Changing a minibinder against a DUF1997 domain-containing protein

The target is a DUF1997 domain-containing protein from Synechococcus elongatus.

Target sequence: MLSQFAASQTVDLAINQPTARGLQDYLRQSQRIVYTLFNRDQLQVLGDDVYRFEMRPLQFFSLQLRPIVDLAVWTDEAGILQIQSRDCQLRGLDLLAARFQLDLEGELLAESSHHLTGEARLKVEVQMPPLLRLTPRPMLEAAGNALLKGVLLTIRQQIQRRLVEDYLLWSQESFCSSALPPQSN

Starting binder sequence: DEERREARAFFAVLYAIARAFADDEDDDERARRVLRAFAEELVEPFAEGGNDEAVEFFSELLRELR

Here is the predicted structure of the unmutated complex.
Amino acid sequence: MLSQFAASQTVDLAINQPTARGLQDYLRQSQRIVYTLFNRDQLQVLGDDVYRFEMRPLQFFSLQLRPIVDLAVWTDEAGILQIQSRDCQLRGLDLLAARFQLDLEGELLAESSHHLTGEARLKVEVQMPPLLRLTPRPMLEAAGNALLKGVLLTIRQQIQRRLVEDYLLWSQESFCSSALPPQSN
Amino acid sequence: DEERREARAFFAVLYAIARAFADDEDDDERARRVLRAFAEELVEPFAEGGNDEAVEFFSELLRELR
């Protein structure tokens, strides 16, 4: 019997500082954004806009677990940054003991020169263990949805903290011009 | 035993998900609290139903998440 959990979360970022370069152009720097949001030591580029992210290992009871997620990240023709999961593994877990599927989707777009908006959607299907078979379904679903909401809030916080900072840095790095013509009045 | 192994695997999946994108100890502590809250919401029906095996499992789980 499969349990299904789902959550979504919006992102809304205001840029309070004037810059010479627009947010839409920044969102086309999809690989830079991936490196800003994730530790490079934990990333492997698989090609075709796909990145393998190996998260920090964890120990849980006697299990030594290594979570791995493959993410496709690209900016479409409309200038919208897209994030979609491709594969998710939990190495160190006996797949016969538990089966699960994770589906993460997200978008970021420049709504104006001062405003990024977006949404993330997370769905998880996991096989319910027999020990929990008597759990009321609405209670299980509410608890699982709250767990996924917490994950999305963590992602939102990382986006809010890291992207604004990187955008301001990027706009200055690319705007630096050692070859500017002499100024005239 | 097999039921216990399957329950541990279920919570291992949820713990890994709760830890997703946690990159420092403060974020890691939050992930543990989220999973503890999930577990605590589920244990009450089993305690009310007198399911000692499930209650014992949740006791082990909450200790592991401390």

All structures and outcomes here are computed rather than measured, and real binding may differ.

Quick pass on binder changes Arg19 to Met, Arg30 to Thr and Pro45 to Ala: predicted to hurt binding. Met19 still rests on target Leu58 and removes a positive charge near target Arg56. However, Thr30 loses a faint contact with target Thr154, and Ala45 keeps target Met139 but leaves Pro136. These small losses may outweigh the charge relief. The starting design remains the running best.

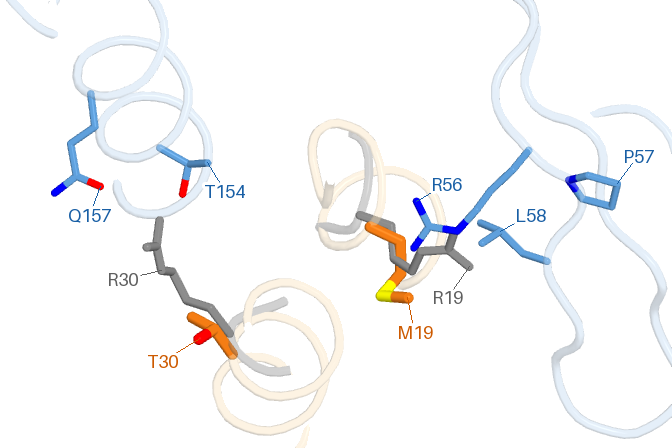
Arg19 to Met and Arg30 to Thr near target Arg56, Leu58 and Thr154, with old side chains gray, new ones orange and target residues blue. Only one of the repeated predictions is pictured each time, with dashes for its possible hydrogen bonds; the text goes by what most predictions agree on, which may be fewer bonds.

The variant with Ala12 to Pro and Ala54 to Ser shows reduced predicted binding. Pro12 extends from target Phe60 to Phe61 and Leu63, but proline lacks a backbone NH and may strain the first helix. The polar Ser54 only grazes target Leu131, where alanine packed. Neither change is kept.

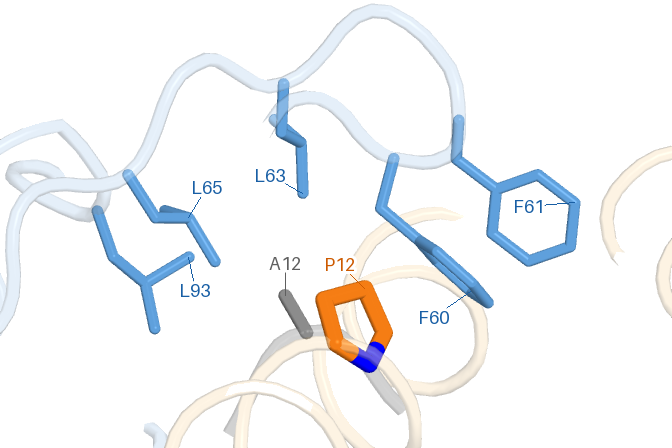
Ala12 to Pro beside target Phe60, Phe61 and Leu63.

Note re Phe11 to Leu and Leu65 to Tyr: these leave predicted affinity about as is. Leu11 holds target Phe60 but loses Leu132. Tyr65, reaching further than leucine, meets target Phe60 and Phe61 and hydrogen bonds to the latter's backbone, while binder Glu64 gives up that same bond. Gains and losses seem to cancel, and the running best stands.

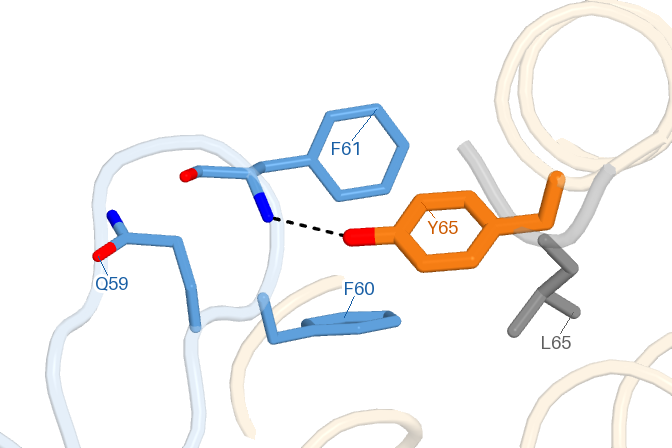
Leu65 to Tyr beside target Phe60 and Phe61.

Were the binder to take on Leu14 to Met and Ala20 to Leu, the expected result would be an improvement in binding. In the first helix, the flexible Met14 retains target Phe5 and also reaches Leu147. In the following loop, Leu20 settles against target Val151, which alanine hardly reached. Both plausibly fill hydrophobic space, and the pair enters the running best.

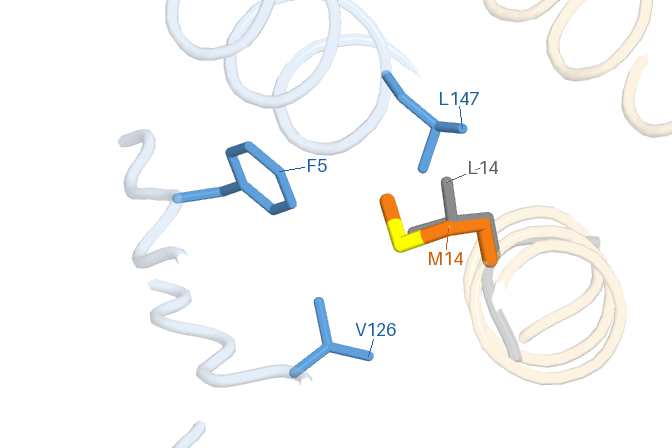
Leu14 to Met among target Phe5, Val126 and Leu147.

Predicted binding by the variant with Phe38 to Trp and Leu61 to Phe trails that of the running best by a wide margin. Binder Trp38 adds target Leu140 to its contacts with Ala143, Gly144 and Leu147, and binder Phe61 adds target Phe61 to Phe60. Yet backbone hydrogen bonds to target Arg56 and Gln158 disappear elsewhere, so the bulkier rings may disturb the binder's seating. Both are dropped.

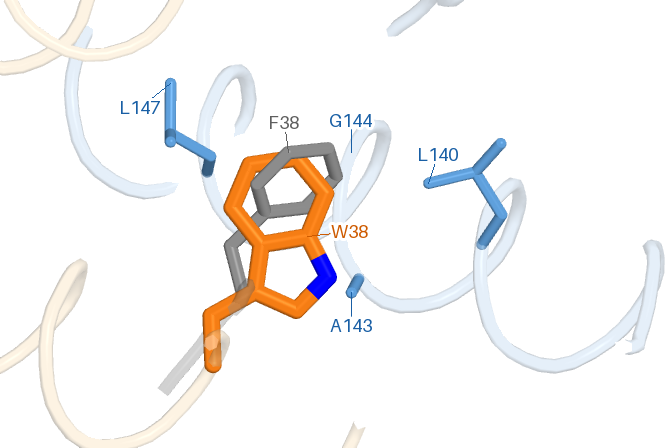
Phe38 to Trp against target Leu140, Ala143, Gly144 and Leu147.

Given Glu6 to Tyr, Phe11 to Glu and Glu64 to Asp, the variant is expected to fall short of the running best. Tyr6 trades target Pro130 for Ala97, and the shorter Asp64 loses target Phe60 and the bond to Phe61's backbone. Glu11 loses target Leu132, as the tolerated leucine did, but also puts a charge against Phe60, a likely cost. None is retained.

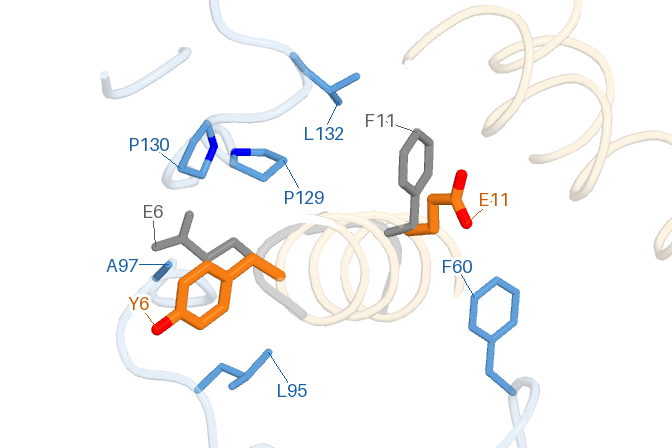
Glu6 to Tyr and Phe11 to Glu near target Phe60, Ala97, Pro130 and Leu132.

Quick pass on Ala9 to Val, Asp24 to Asn and Val34 to Leu: predicted to help binding. Val9 shifts from target Ala97 and Ala98 to Leu96. In the second helix, Leu34 moves from target Leu147 to Gly150 and Val151. Asn24, like the aspartate, only brushes target Arg56. The larger hydrophobic side chains may fit more snugly, though neither is tested alone. All three join the running best.

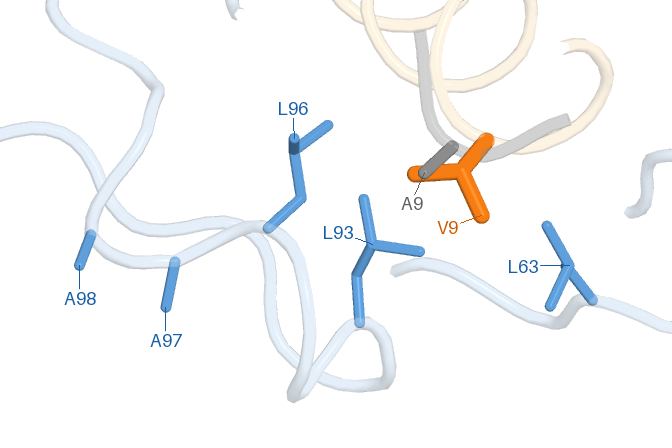
Ala9 to Val near target Leu96, Ala97 and Ala98.

The variant with Val13 to Ile, Ile17 to Leu and Phe21 to Leu shows essentially unchanged predicted binding. Ile13 keeps target Leu90, Phe100 and Val126, and Leu17 adds target Phe100 to Val124. Leu21 retains target Phe38 and Phe53 but gives up Met55, Leu71, Leu104 and Ile155. This surface appears to tolerate exchanges among hydrophobic residues. The running best is unaltered.

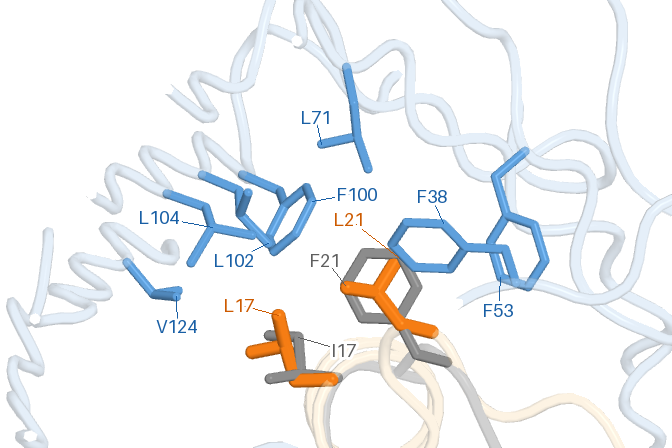
Phe21 to Leu and Ile17 to Leu near target Phe38, Phe53, Phe100 and Val124.

Note re Glu6 to Val and Phe38 to Ile: these weaken predicted affinity. Val6 exchanges target Pro130 for Pro129. Binder Ile38 keeps target Ala143 and Leu147 but loses Leu140 and Gly144. A flat ring probably covers the helix surface at that glycine better than a short, branched side chain does. The pair is set aside.

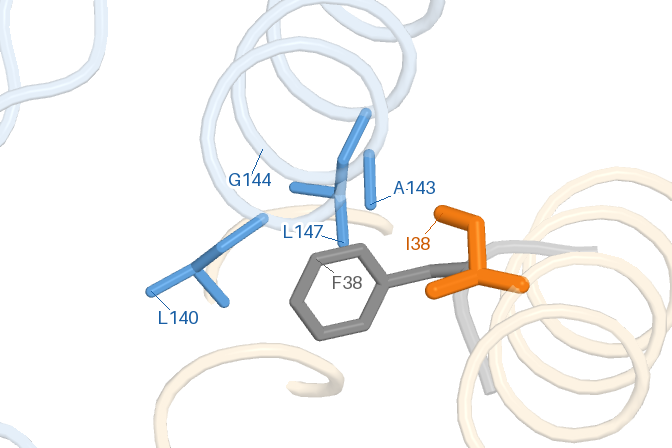
Phe38 to Ile against target Leu140, Ala143, Gly144 and Leu147.

Were the binder to take on Phe21 to Leu, Glu25 to Asp and Pro45 to Ala, the expected result would be no clear change in binding. Leu21 again covers less, keeping target Phe38, Phe53 and Ile155. Asp25 forms a salt bridge to target Arg56 where glutamate had no stable partner, perhaps compensating. Ala45 holds target Met139 as proline did. Nothing is carried forward.

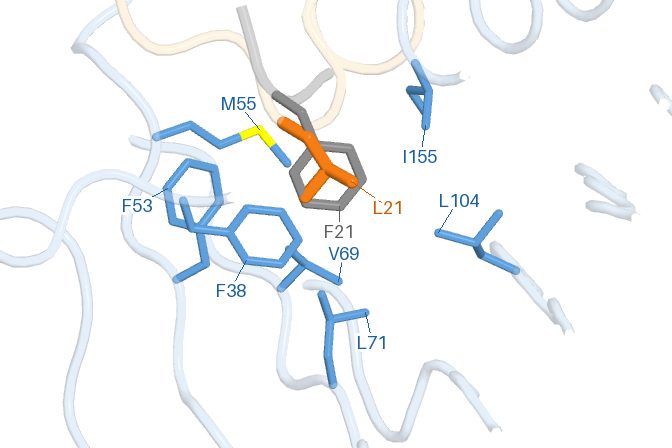
Phe21 to Leu among target Phe38, Phe53, Met55 and Ile155.

Modelled binding by the variant with Met14 to Asn, Ile17 to Ala and Pro45 to Val trails that of the running best. Asn14 only skims target Phe5 and Leu147, and Ala17 scarcely reaches target Val124. Val45 trades target Met139 for Pro136. Small or polar side chains probably leave the hydrophobic surface facing the first helix underfilled. The variant is discarded.

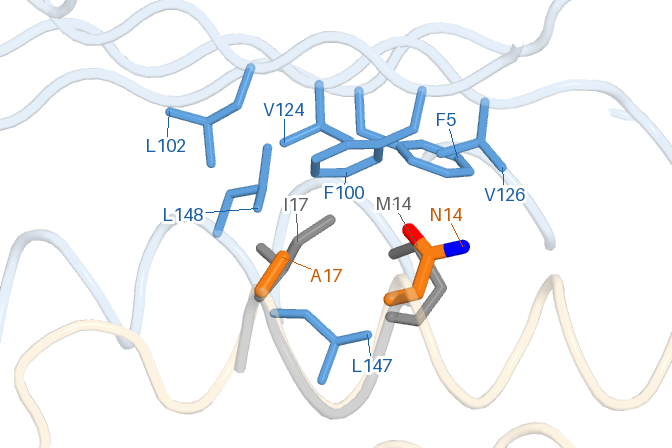
Ile17 to Ala and Met14 to Asn near target Phe5, Val124 and Leu147.

Given Glu60 to Asp and Leu65 to Phe, the variant is expected to roughly equal the running best. In the third helix, the shorter Asp60 withdraws from target Phe61. Phe65 gains a firmer contact with target Phe60, while binder Glu64 loses that ring and its bond to target Phe61. This looks like another even trade, and it is not adopted.

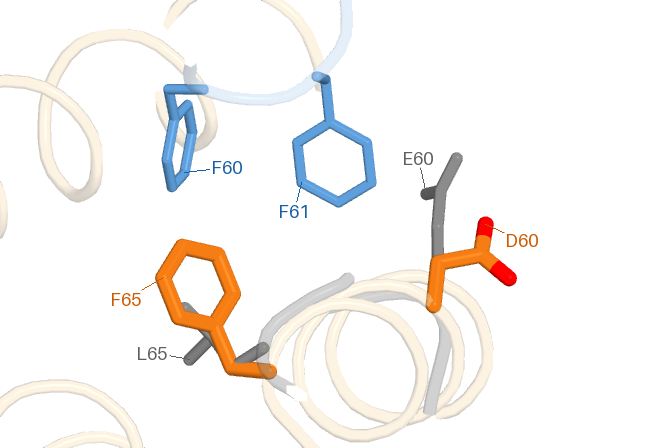
Glu60 to Asp and Leu65 to Phe beside target Phe60 and Phe61.

Quick pass on Met14 to Phe, Ile17 to Asn and Pro45 to Met: predicted to hurt binding. Phe14 adds target Val126 and Gly144 to Phe5 and Leu147, while Met45 moves from target Met139 to Pro136. Asn17 leaves target Val124 for Phe100, placing an amide among nonpolar groups, which may outweigh the added packing. The running best stays.

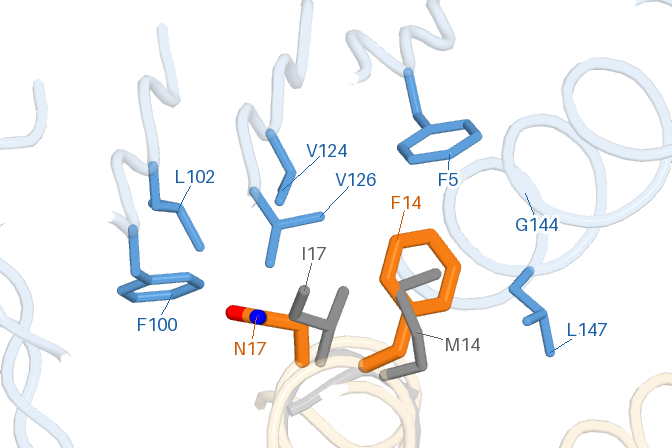
Met14 to Phe and Ile17 to Asn near target Phe5, Phe100, Val124 and Leu147.

The variant with Arg19 to Lys, Leu20 to Glu and Glu53 to Phe shows sharply reduced predicted binding, and the binder shifts position. Lys19 keeps target Leu58 but loses the hydrogen bond to Pro57's backbone. Glu20 abandons target Leu102 and Val151, forming a hydrogen bond with Gln42 and a salt bridge with Arg56. Binder Phe53 touches target Leu131 as glutamate did. The new polar links apparently cannot replace a hydrophobic anchor, and none of the changes is kept.

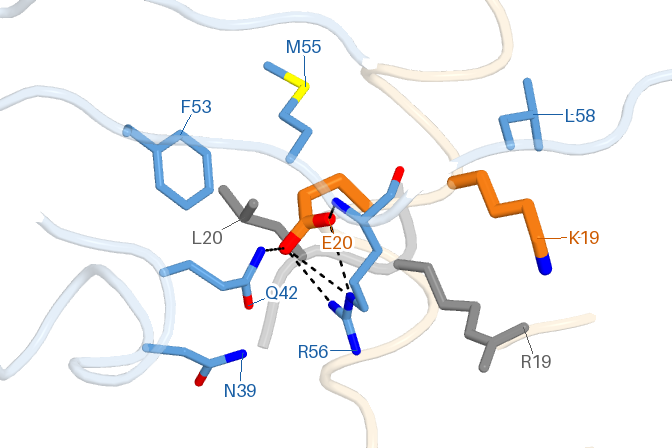
Leu20 to Glu and Arg19 to Lys near target Gln42, Arg56 and Leu58, with the old binder laid onto the new pose.

Note re Arg30 to His and Glu64 to Leu: these leave predicted affinity much as it is. His30 hydrogen bonds to target Thr154, which arginine leaned against. Leu64 retains target Phe60 and Phe61 but cannot bond to the latter's backbone, suggesting that this bond is dispensable when the rings stay covered. The running best is unchanged.

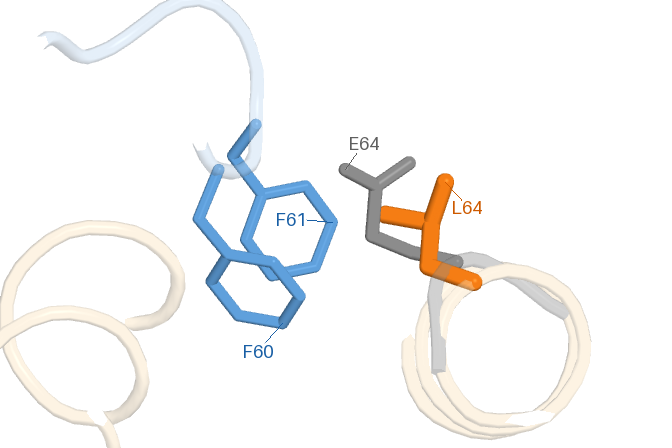
Glu64 to Leu beside target Phe60 and Phe61.

Were the binder to take on Phe21 to Leu, Asp27 to Leu and Phe46 to Thr, the expected result would be an improvement in binding. Leu21 keeps target Phe38, Phe53 and Leu71. Leu27 replaces a hydrogen bond to target Gln158 with packing, while Thr46 gives up target Leu132 and hydrogen bonds to Thr135. Nearby in the loop, binder Asp23 newly engages target Asn39. Since Leu21 appeared earlier in neutral variants, the gain may come from the other changes or from the combination. All three are kept.

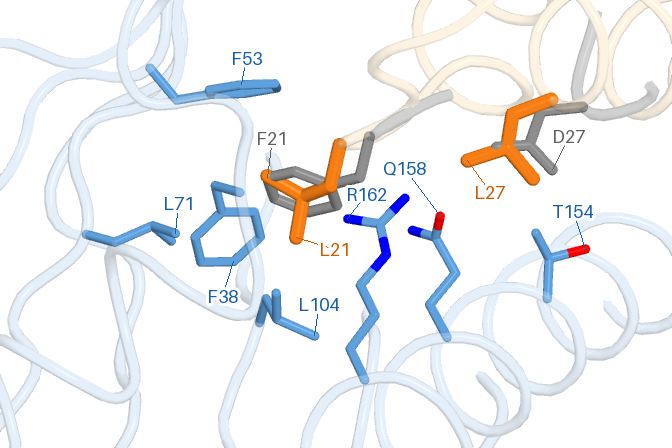
Phe21 to Leu and Asp27 to Leu near target Phe38, Phe53, Leu71 and Gln158.

This last variant is the overall best, with a confidently modelled interface and predicted binding far better than the start. It carries Val9, Met14, Leu20, Leu21, Asn24, Leu27, Leu34 and Thr46.

Final binder sequence: DEERREARVFFAVMYAIARLLADNEDLDERARRLLRAFAEELVEPTAEGGNDEAVEFFSELLRELR

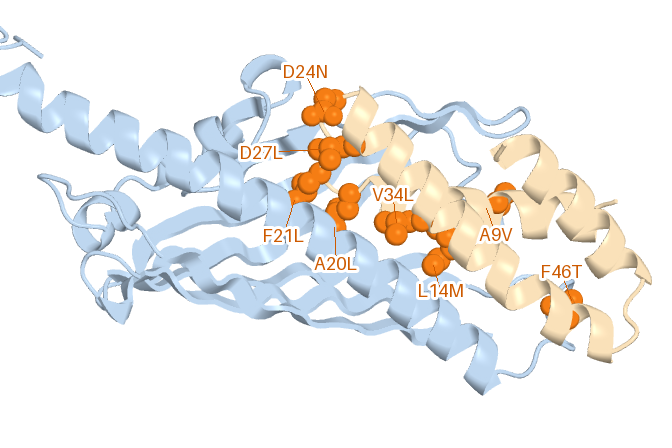
The final complex, with the target pale blue, the binder pale orange and side chains that differ from the start as orange spheres.

The predictions favor a largely hydrophobic interface centered on the binder's first helix and the loop after it. Binder Phe10 and nonpolar side chains at 11, 13, 14 and 17 cover target Phe5, Phe60, Phe100, Val124, Val126 and Leu132. Leucines at binder 20 and 34 meet target Val151, and leucine or phenylalanine at 21 meets target Phe38 and Phe53. At binder 38, phenylalanine is favored over target Gly144, since variants with tryptophan or isoleucine fare worse.

Around this core, the best model pairs binder acids at 23, 25 and 28 with target Arg162 and Arg56, and binder Thr46 with target Thr135. Binder positions 64 and 65 tolerate several ways of covering target Phe60. Although the changes always come in groups, the predictions argue against charge at binder 11 or 20, small or polar residues at 14 and 17, proline at 12, and added bulk at 38 and 61 together.